Tuning an antibody Fv against a Priestia helix-turn-helix protein

The target is a helix-turn-helix domain-containing protein from Priestia, possibly just one domain of it: MTFEQMLKDALEEALAPIKRDIEELKSASSLSKYGPVLTVTELMDFLKIGRTKATELVSRPDFPVIRACGIKVPTHLLMEWIEQNTEWVQHNTKYFNQAVM

The starting Fv is: VH: EVKLVESGGGLVKPGGSLKLSCAASGFTLDDYYMSWVRQTADKRLEWVASIYLGDFPLYSGSVKGRFTISRDIARNILYLQMSSLRSEDTAMYYCARDENFYRYFDYWGQGTLVTVSA VL: DVVVTQTPLSLPVSLGDQASISCRSSQSLKGIFGSNMLEWYLQKPGQSPKLLIYKASDRASGVPDRFSGSGSGTDFTLKISRVEAEDLGVYYCFQRLRGEYTFGGGTKLEIK

Here is the predicted structure of the unmutated complex.
Amino acid sequence: MTFEQMLKDALEEALAPIKRDIEELKSASSLSKYGPVLTVTELMDFLKIGRTKATELVSRPDFPVIRACGIKVPTHLLMEWIEQNTEWVQHNTKYFNQAVM
Amino acid sequence: EVKLVESGGGLVKPGGSLKLSCAASGFTLDDYYMSWVRQTADKRLEWVASIYLGDFPLYSGSVKGRFTISRDIARNILYLQMSSLRSEDTAMYYCARDENFYRYFDYWGQGTLVTVSA
Amino acid sequence: DVVVTQTPLSLPVSLGDQASISCRSSQSLKGIFGSNMLEWYLQKPGQSPKLLIYKASDRASGVPDRFSGSGSGTDFTLKISRVEAEDLGVYYCFQRLRGEYTFGGGTKLEIK
Repeated sequence: MTFEQMLKDALEEALAPIKRDIEELKSASSLSKYGPVLTVTELMDFLKIGRTKATELVSRPDFPVIRACGIKVPTHLLMEWIEQNTEWVQHNTKYFNQAVM
Repeated sequence: EVKLVESGGGLVKPGGSLKLSCAASGFTLDDYYMSWVRQTADKRLEWVASIYLGDFPLYSGSVKGRFTISRDIARNILYLQMSSLRSEDTAMYYCARDENFYRYFDYWGQGTLVTVSA
Repeated sequence: DVVVTQTPLSLPVSLGDQASISCRSSQSLKGIFGSNMLEWYLQKPGQSPKLLIYKASDRASGVPDRFSGSGSGTDFTLKISRVEAEDLGVYYCFQRLRGEYTFGGGTKLEIK
């Protein structure tokens, strides 16, 4: 086994917890558990975050919210936002926390 | 009208320091991811750093530990503090704004030239 | 680091020709939900780069439909169905995988 292959294998093992968290997010978002839009309470459940963090999140200019009838989050846009902001998810949710620590 | 104007480039010796500025108008700097991207004389592009709100700044491996991205929200200015400069840091430095949702670079400045030479 | 490799480095064409530029990534560019995190930019002489395509295949606003992006995972292609004079310049692919953003080396599209 070459040093390059040993390094590649070690990197893949270090990423395993991140891959598991990704599968959990996909499962939660692909299941019928949530409708086409989320309430703030459902957002908190989806991301496993508390109300303070959820309130900060929905106030971000880049975060997809509908404000006409309270705060609602379109589920498909949430998935797109997560894809563009995995760094935020890593630092602000329990997903990927093993990779940070 | 969205406009980005870089300044602060110049000639500096290896090991030196330089601080670049990017004055933003037509939008509030704090509402967008902002980035520095550099272009060397052979026309190659390299992403350097990004910053947004109170989020963690992001750096390329080639500049991590030597460069610091920051901003002055009140004056609407983005900064790049460069230290321990090397000849390979010679480039035209652009500041760029990310589109708010998909984060592609939707507006760029005209650039400021940094030359690192003995 | 994720490396993206563009081919060809120079692409001479006649006006009206189809052009095809390849971008190959050392690692998959699929995000968590399957989006391909690849963009295409055009830099015309004397100008800053300008977005053409994001998410591998989505045209940016105002980009003519003669530009199309395709591909998935590690292999991506930008096609121009009928090259016009305004299309000349250097094309770059850009990968935006978490924390490892890199540009391809560029492809100069020029008249024969």

H: and L: mark the binder's heavy and light chains, target residues have no prefix, and numbering is sequential along each chain. The heavy chain meets a target loop at R60, P61 and D62, and both chains meet a helical stretch carrying E80, E83, Q84 and E87. All structures and shifts in binding here are computed, not measured.

Upon L:S35T, the complex is predicted to form far less readily. This CDR-L1 serine hydrogen bonds to E83 through both backbone and side chain. Threonine keeps the hydroxyl, but the variant has no reliable docked structure, so the contacts cannot explain the loss.

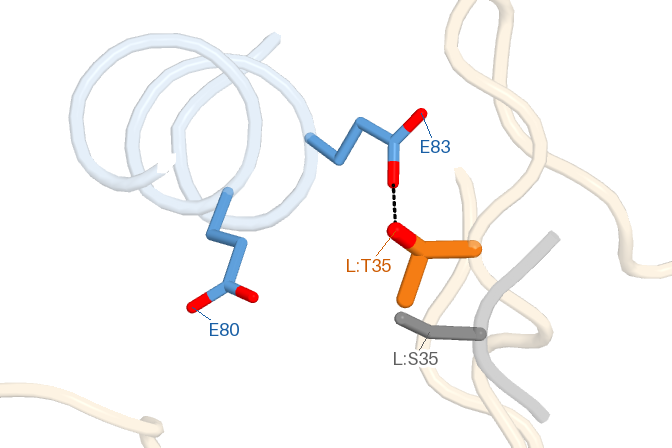
L:S35T near E80 and E83, with the old side chain gray, the new one orange and target residues blue. Here and below, any dashes link polar atoms that lie close in one sampled model; the description keeps to bonds found in a majority of the models.

If I had to sum up the prediction for L:I32P in a word, it'd be better. The isoleucine lies against I22 and T86 and makes a backbone hydrogen bond to E83. Proline gives up that bond and rests on E83 and F96, while L:G99 loses its bond to E87. Stiffening CDR-L1 may outweigh those losses. This becomes the working design.

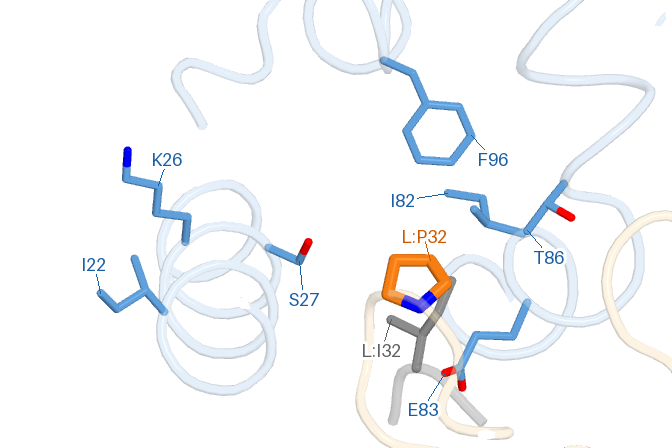
L:I32P with I22, E83, T86 and F96.

With H:R103G and L:P32V, the binder is expected to bind far less readily. The CDR-H3 arginine lies along Q84 and hydrogen bonds to its backbone. Glycine removes that side chain and valine removes the proline's constraint, so both loops may loosen. The variant cannot be placed reliably, and neither change can be blamed alone.

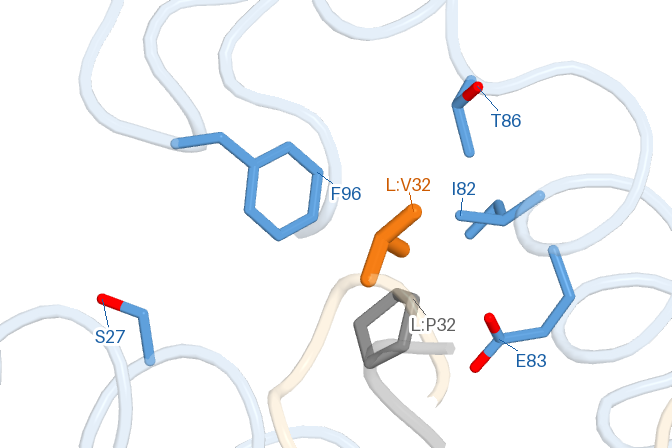
L:P32V beside E83, T86 and F96.

Upon H:D55I, the modelled complex forms far less readily. The CDR-H2 aspartate makes a salt bridge with R60, which isoleucine cannot do. No trustworthy pose emerges, but a plausible cost is leaving R60 without its acidic partner.

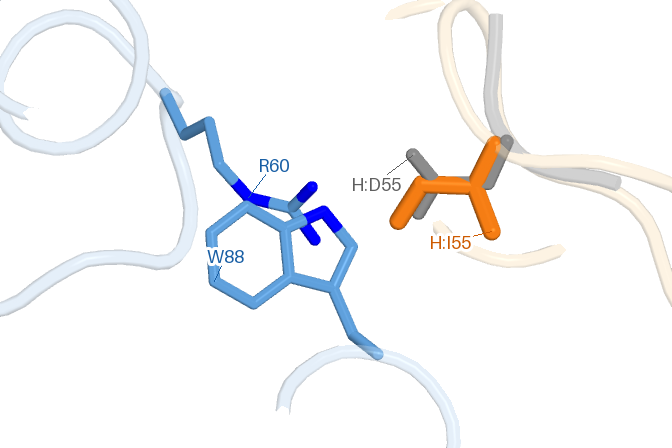
H:D55I near R60 and W88, overlaid on the earlier design's pose.

For L:P32L with L:M37K, the short verdict is a far worse prediction. The proline touches E83 and F96, and the methionine covers E83 and Q84. Lysine might seem suited to this acidic surface, but the pair gives no dependable structure, and their effects can't be separated.

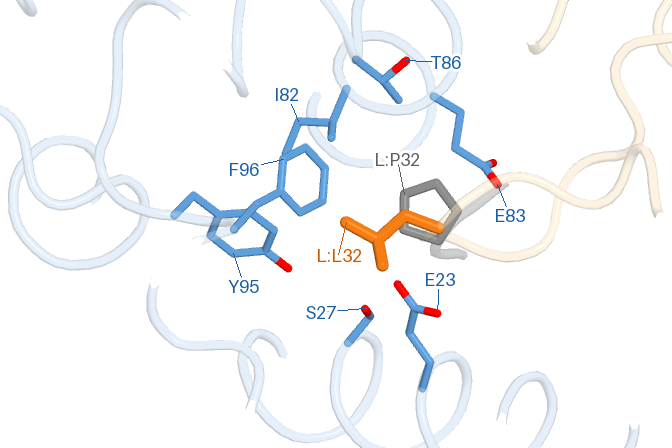
L:P32L near E83, T86 and F96, overlaid on the earlier design's pose.

Put in L:F33Y and L:G99Q, and predicted binding falls sharply. The phenylalanine sits among L31, M79, I82 and E83, while the CDR-L3 glycine only grazes E87. Extra polarity at the ring or crowding at the glycine could be responsible, though the new contacts are too uncertain to say.

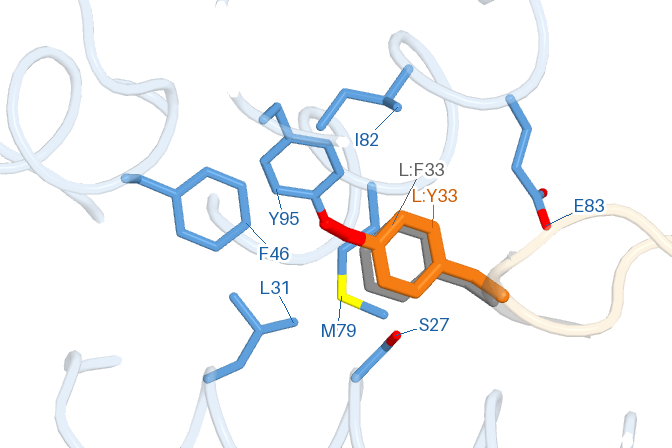
L:F33Y from the paired change, with L31, M79, I82 and E83.

Upon L:F33Y alone, the complex is predicted to form less readily. Tyrosine keeps the phenylalanine's contacts and adds packing and a hydrogen bond with Y95. Perhaps that bond does not repay the cost of stripping water from the hydroxyl. The loss is smaller than with the pair, suggesting that L:G99Q adds harm there.

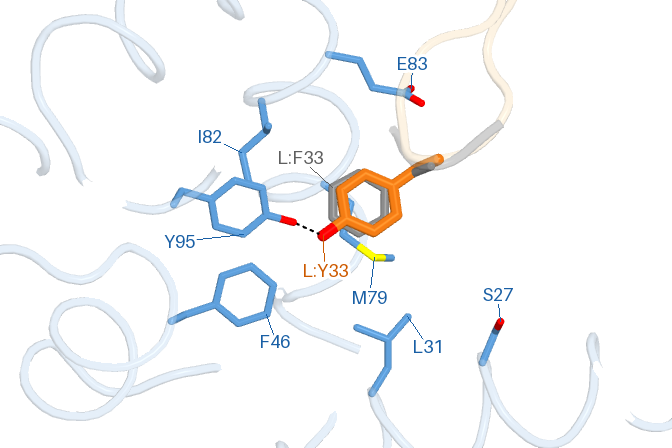
L:F33Y alone, with L31, M79, I82 and Y95.

In brief, L:G34S with L:M37W computes as far worse. The glycine's backbone hydrogen bonds to E83, and the methionine lies over E83 and Q84. Both replacements add bulk where CDR-L1 approaches the helix, so crowding is a reasonable guess, with no reliable pose to confirm it.

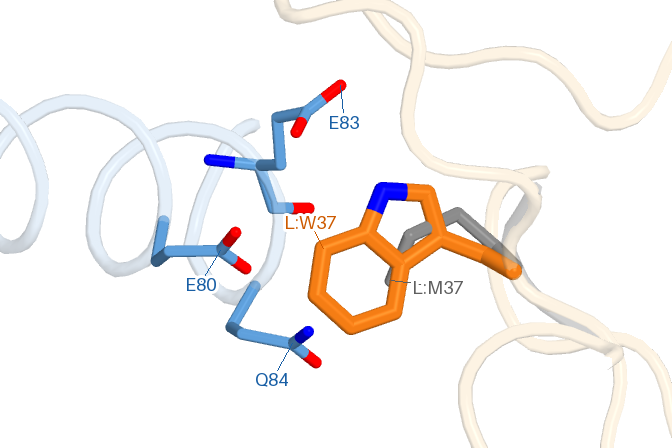
L:M37W near E80, E83 and Q84, overlaid on the earlier design's pose.

Swap in H:R103K, and the binder is expected to bind far less readily. Arginine packs against Q84 and bonds to its backbone, whereas the lysine variant finds no convincing placement. Since the charge is unchanged, the reach and hydrogen bonding of the flat guanidinium group probably matter.

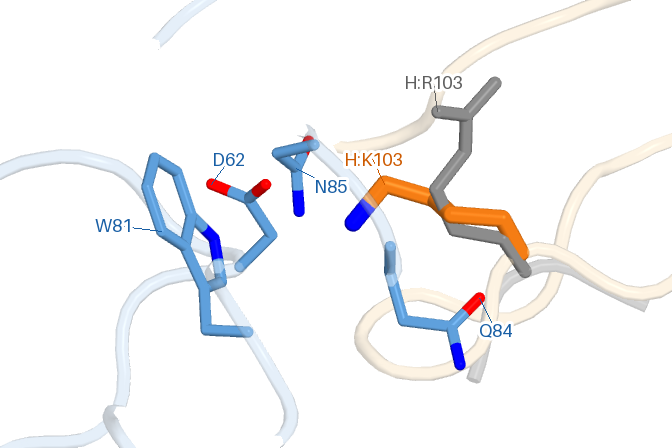
H:R103K near W81, Q84 and N85, overlaid on the earlier design's pose.

Upon H:L53P and H:N100I, the modelled complex forms more readily. The leucine's contact with R60 disappears, and proline makes no lasting replacement. Isoleucine trades asparagine's hydrogen bond to the P61 backbone for packing on P61, still touching D62. H:Y52 also loses its bond to the D62 backbone. A nonpolar side chain may suit the P61 ring, but neither change is isolated. Both join the working design.

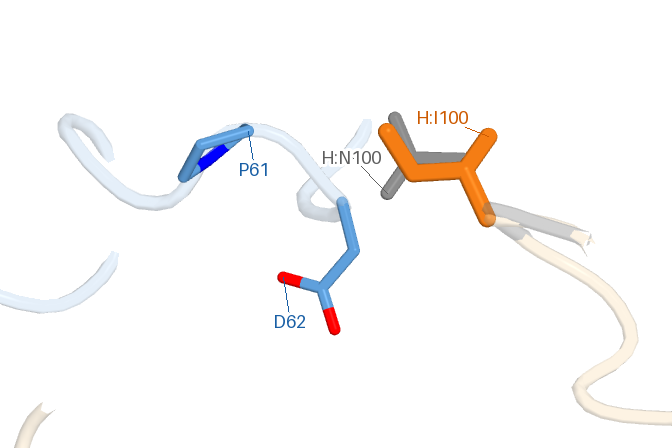
H:N100I beside P61 and D62.

My summary of H:F101W, H:Y102F, H:R103V and L:F33L together is far worse predicted binding. Beforehand, H:F101 nestles against P64, L77, E80 and W81, H:Y102 brushes E80 and Q84, and L:F33 covers the patch around M79. H:R103 holds Q84 and by now also pairs with E87. Losing that arginine is a likely contributor, given the lysine result, but there is no credible structure to check.

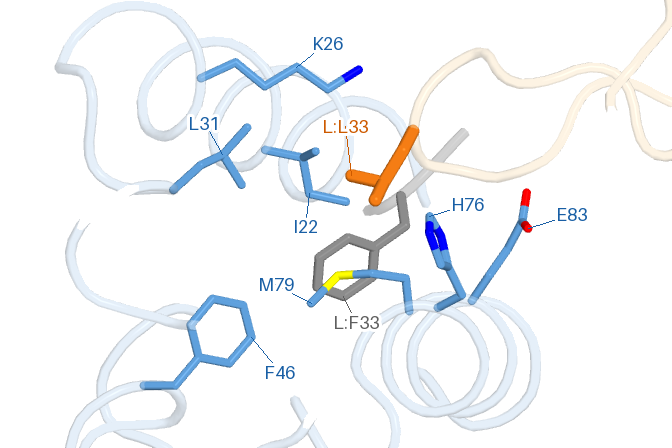
L:F33L with L31, M79 and E83.

With H:D98S, the binder is predicted to bind more readily. Neither residue makes a stable target contact, so the effect looks indirect, perhaps through CDR-H3 shape or less negative charge facing an acidic target. H:Y52 regains its bond to the D62 backbone, H:Y102 settles against E80 and L:S35 against E83. Meanwhile L:P32 slips off E83, and L:F33 off S27 and L31. The change is carried forward.

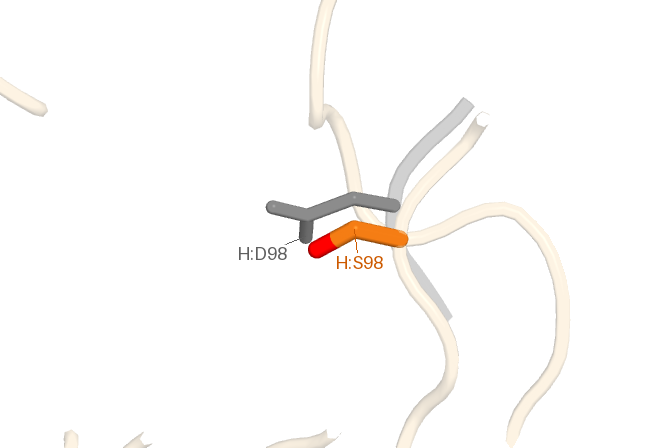
H:D98S, with no target residue close enough to draw.

Upon H:D30S, H:Y52D, H:F101R and L:R98Q, the complex is expected to form more readily. H:D52 exchanges the tyrosine's packing and D62 hydrogen bonds for a salt bridge with R60, which H:D55 releases. Likewise, H:R101 exchanges the phenylalanine's packing for a salt bridge with E80, which L:K55 releases. H:S30 loses a faint touch on P61, and L:Q98 stays peripheral. New packing appears between H:Y33 and N85, H:P53 and D62, and H:F56 and E87, while L:S35 loses its packing on E83. The reassigned charge pairs may be better placed, but the credit belongs to the set, and all four enter the working design.

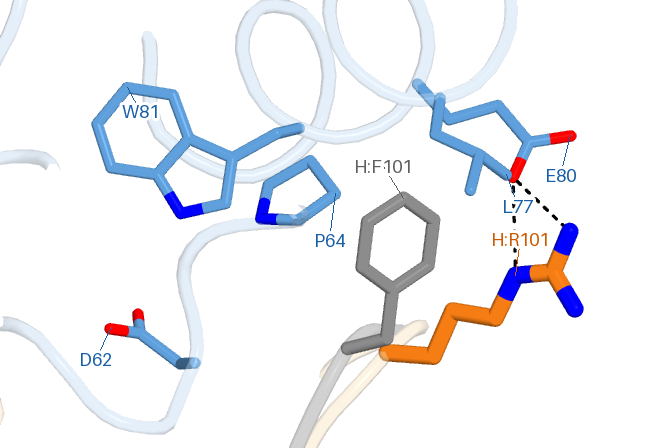
H:F101R with P64, L77, E80 and W81.

Taken together, H:P53K, H:Y102R, L:Q98N and L:Y101K come out far worse in prediction. H:R102 and L:K101 turn the tyrosines' hydrogen bonds into salt bridges with E80 and E87, respectively, and L:N98 bonds to T86. H:K53 lies against R60 and P61 instead of R60 and D62. Despite some gains elsewhere, H:F56 loses W88 and L:G99 loses its backbone bond to E87, which the working design has recovered. Repulsion between H:K53 and R60, or the loss of the aromatic rings, may outweigh the new bridges.

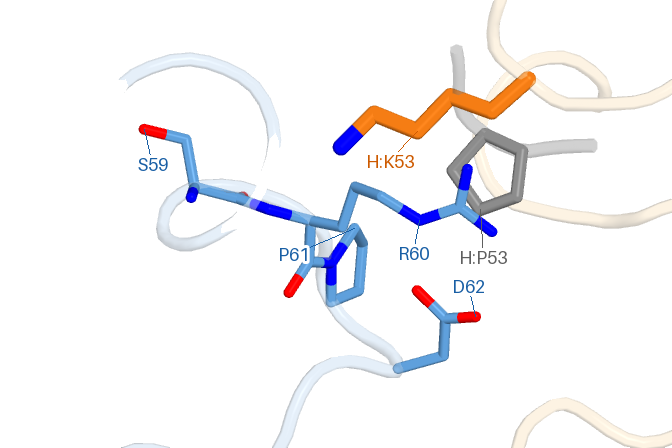
H:P53K beside R60, P61 and D62.

Make L:S35T in the current working design, and it is predicted to bind about as before. Threonine keeps serine's backbone and side-chain hydrogen bonds to E83. The same change is very costly in the starting design, so its effect seems to depend on the surrounding sequence. Serine stays.

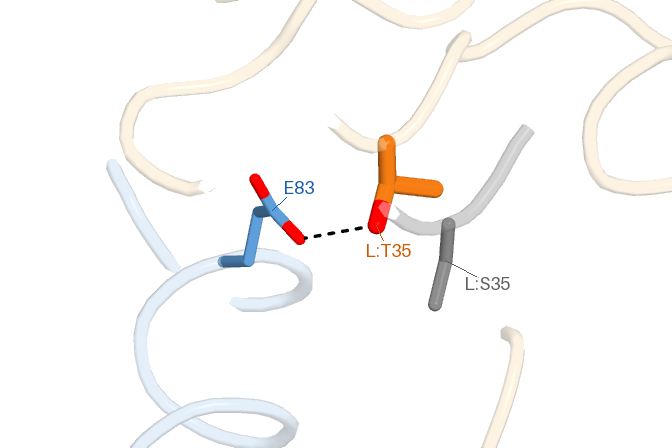
L:S35T beside E83.

The best design overall carries H:D30S, H:Y52D, H:L53P, H:D98S, H:N100I, H:F101R, L:I32P and L:R98Q. Its predicted binding is far better than the starting design's, with moderate confidence in the modelled interface.

Its sequence is: VH: EVKLVESGGGLVKPGGSLKLSCAASGFTLSDYYMSWVRQTADKRLEWVASIDPGDFPLYSGSVKGRFTISRDIARNILYLQMSSLRSEDTAMYYCARSEIRYRYFDYWGQGTLVTVSA VL: DVVVTQTPLSLPVSLGDQASISCRSSQSLKGPFGSNMLEWYLQKPGQSPKLLIYKASDRASGVPDRFSGSGSGTDFTLKISRVEAEDLGVYYCFQRLQGEYTFGGGTKLEIK

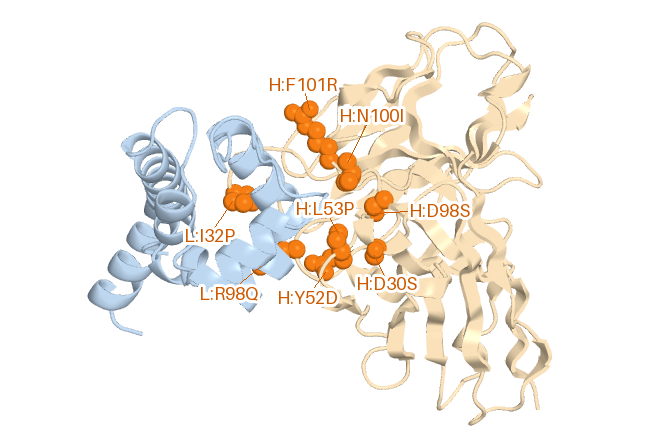
The whole final complex, with the target pale blue, the binder pale orange and side chains that differ from the start as orange spheres.

Along the acidic helix, the predictions favor arginine at H:103 for Q84 and E87, arginine at H:101 for E80, and tyrosines at H:102 and L:101 to hydrogen bond with those glutamates. In CDR-L1 they favor proline at L:32, phenylalanine at L:33 against L31, M79 and I82, and small residues at L:34 and L:35 whose backbones hold E83. At the target loop, they favor an aspartate paired with R60 and nonpolar packing from H:P53 and H:I100. Away from direct contact, serine beats aspartate at H:98. Several of these preferences rest only on grouped changes.

The predictions argue against removing R60's acidic partner without a replacement, substituting even lysine for H:R103, or adding a hydroxyl to L:F33. More tentatively, they discourage extra bulk in CDR-L1 and piling on positive charges simply because the target is acidic.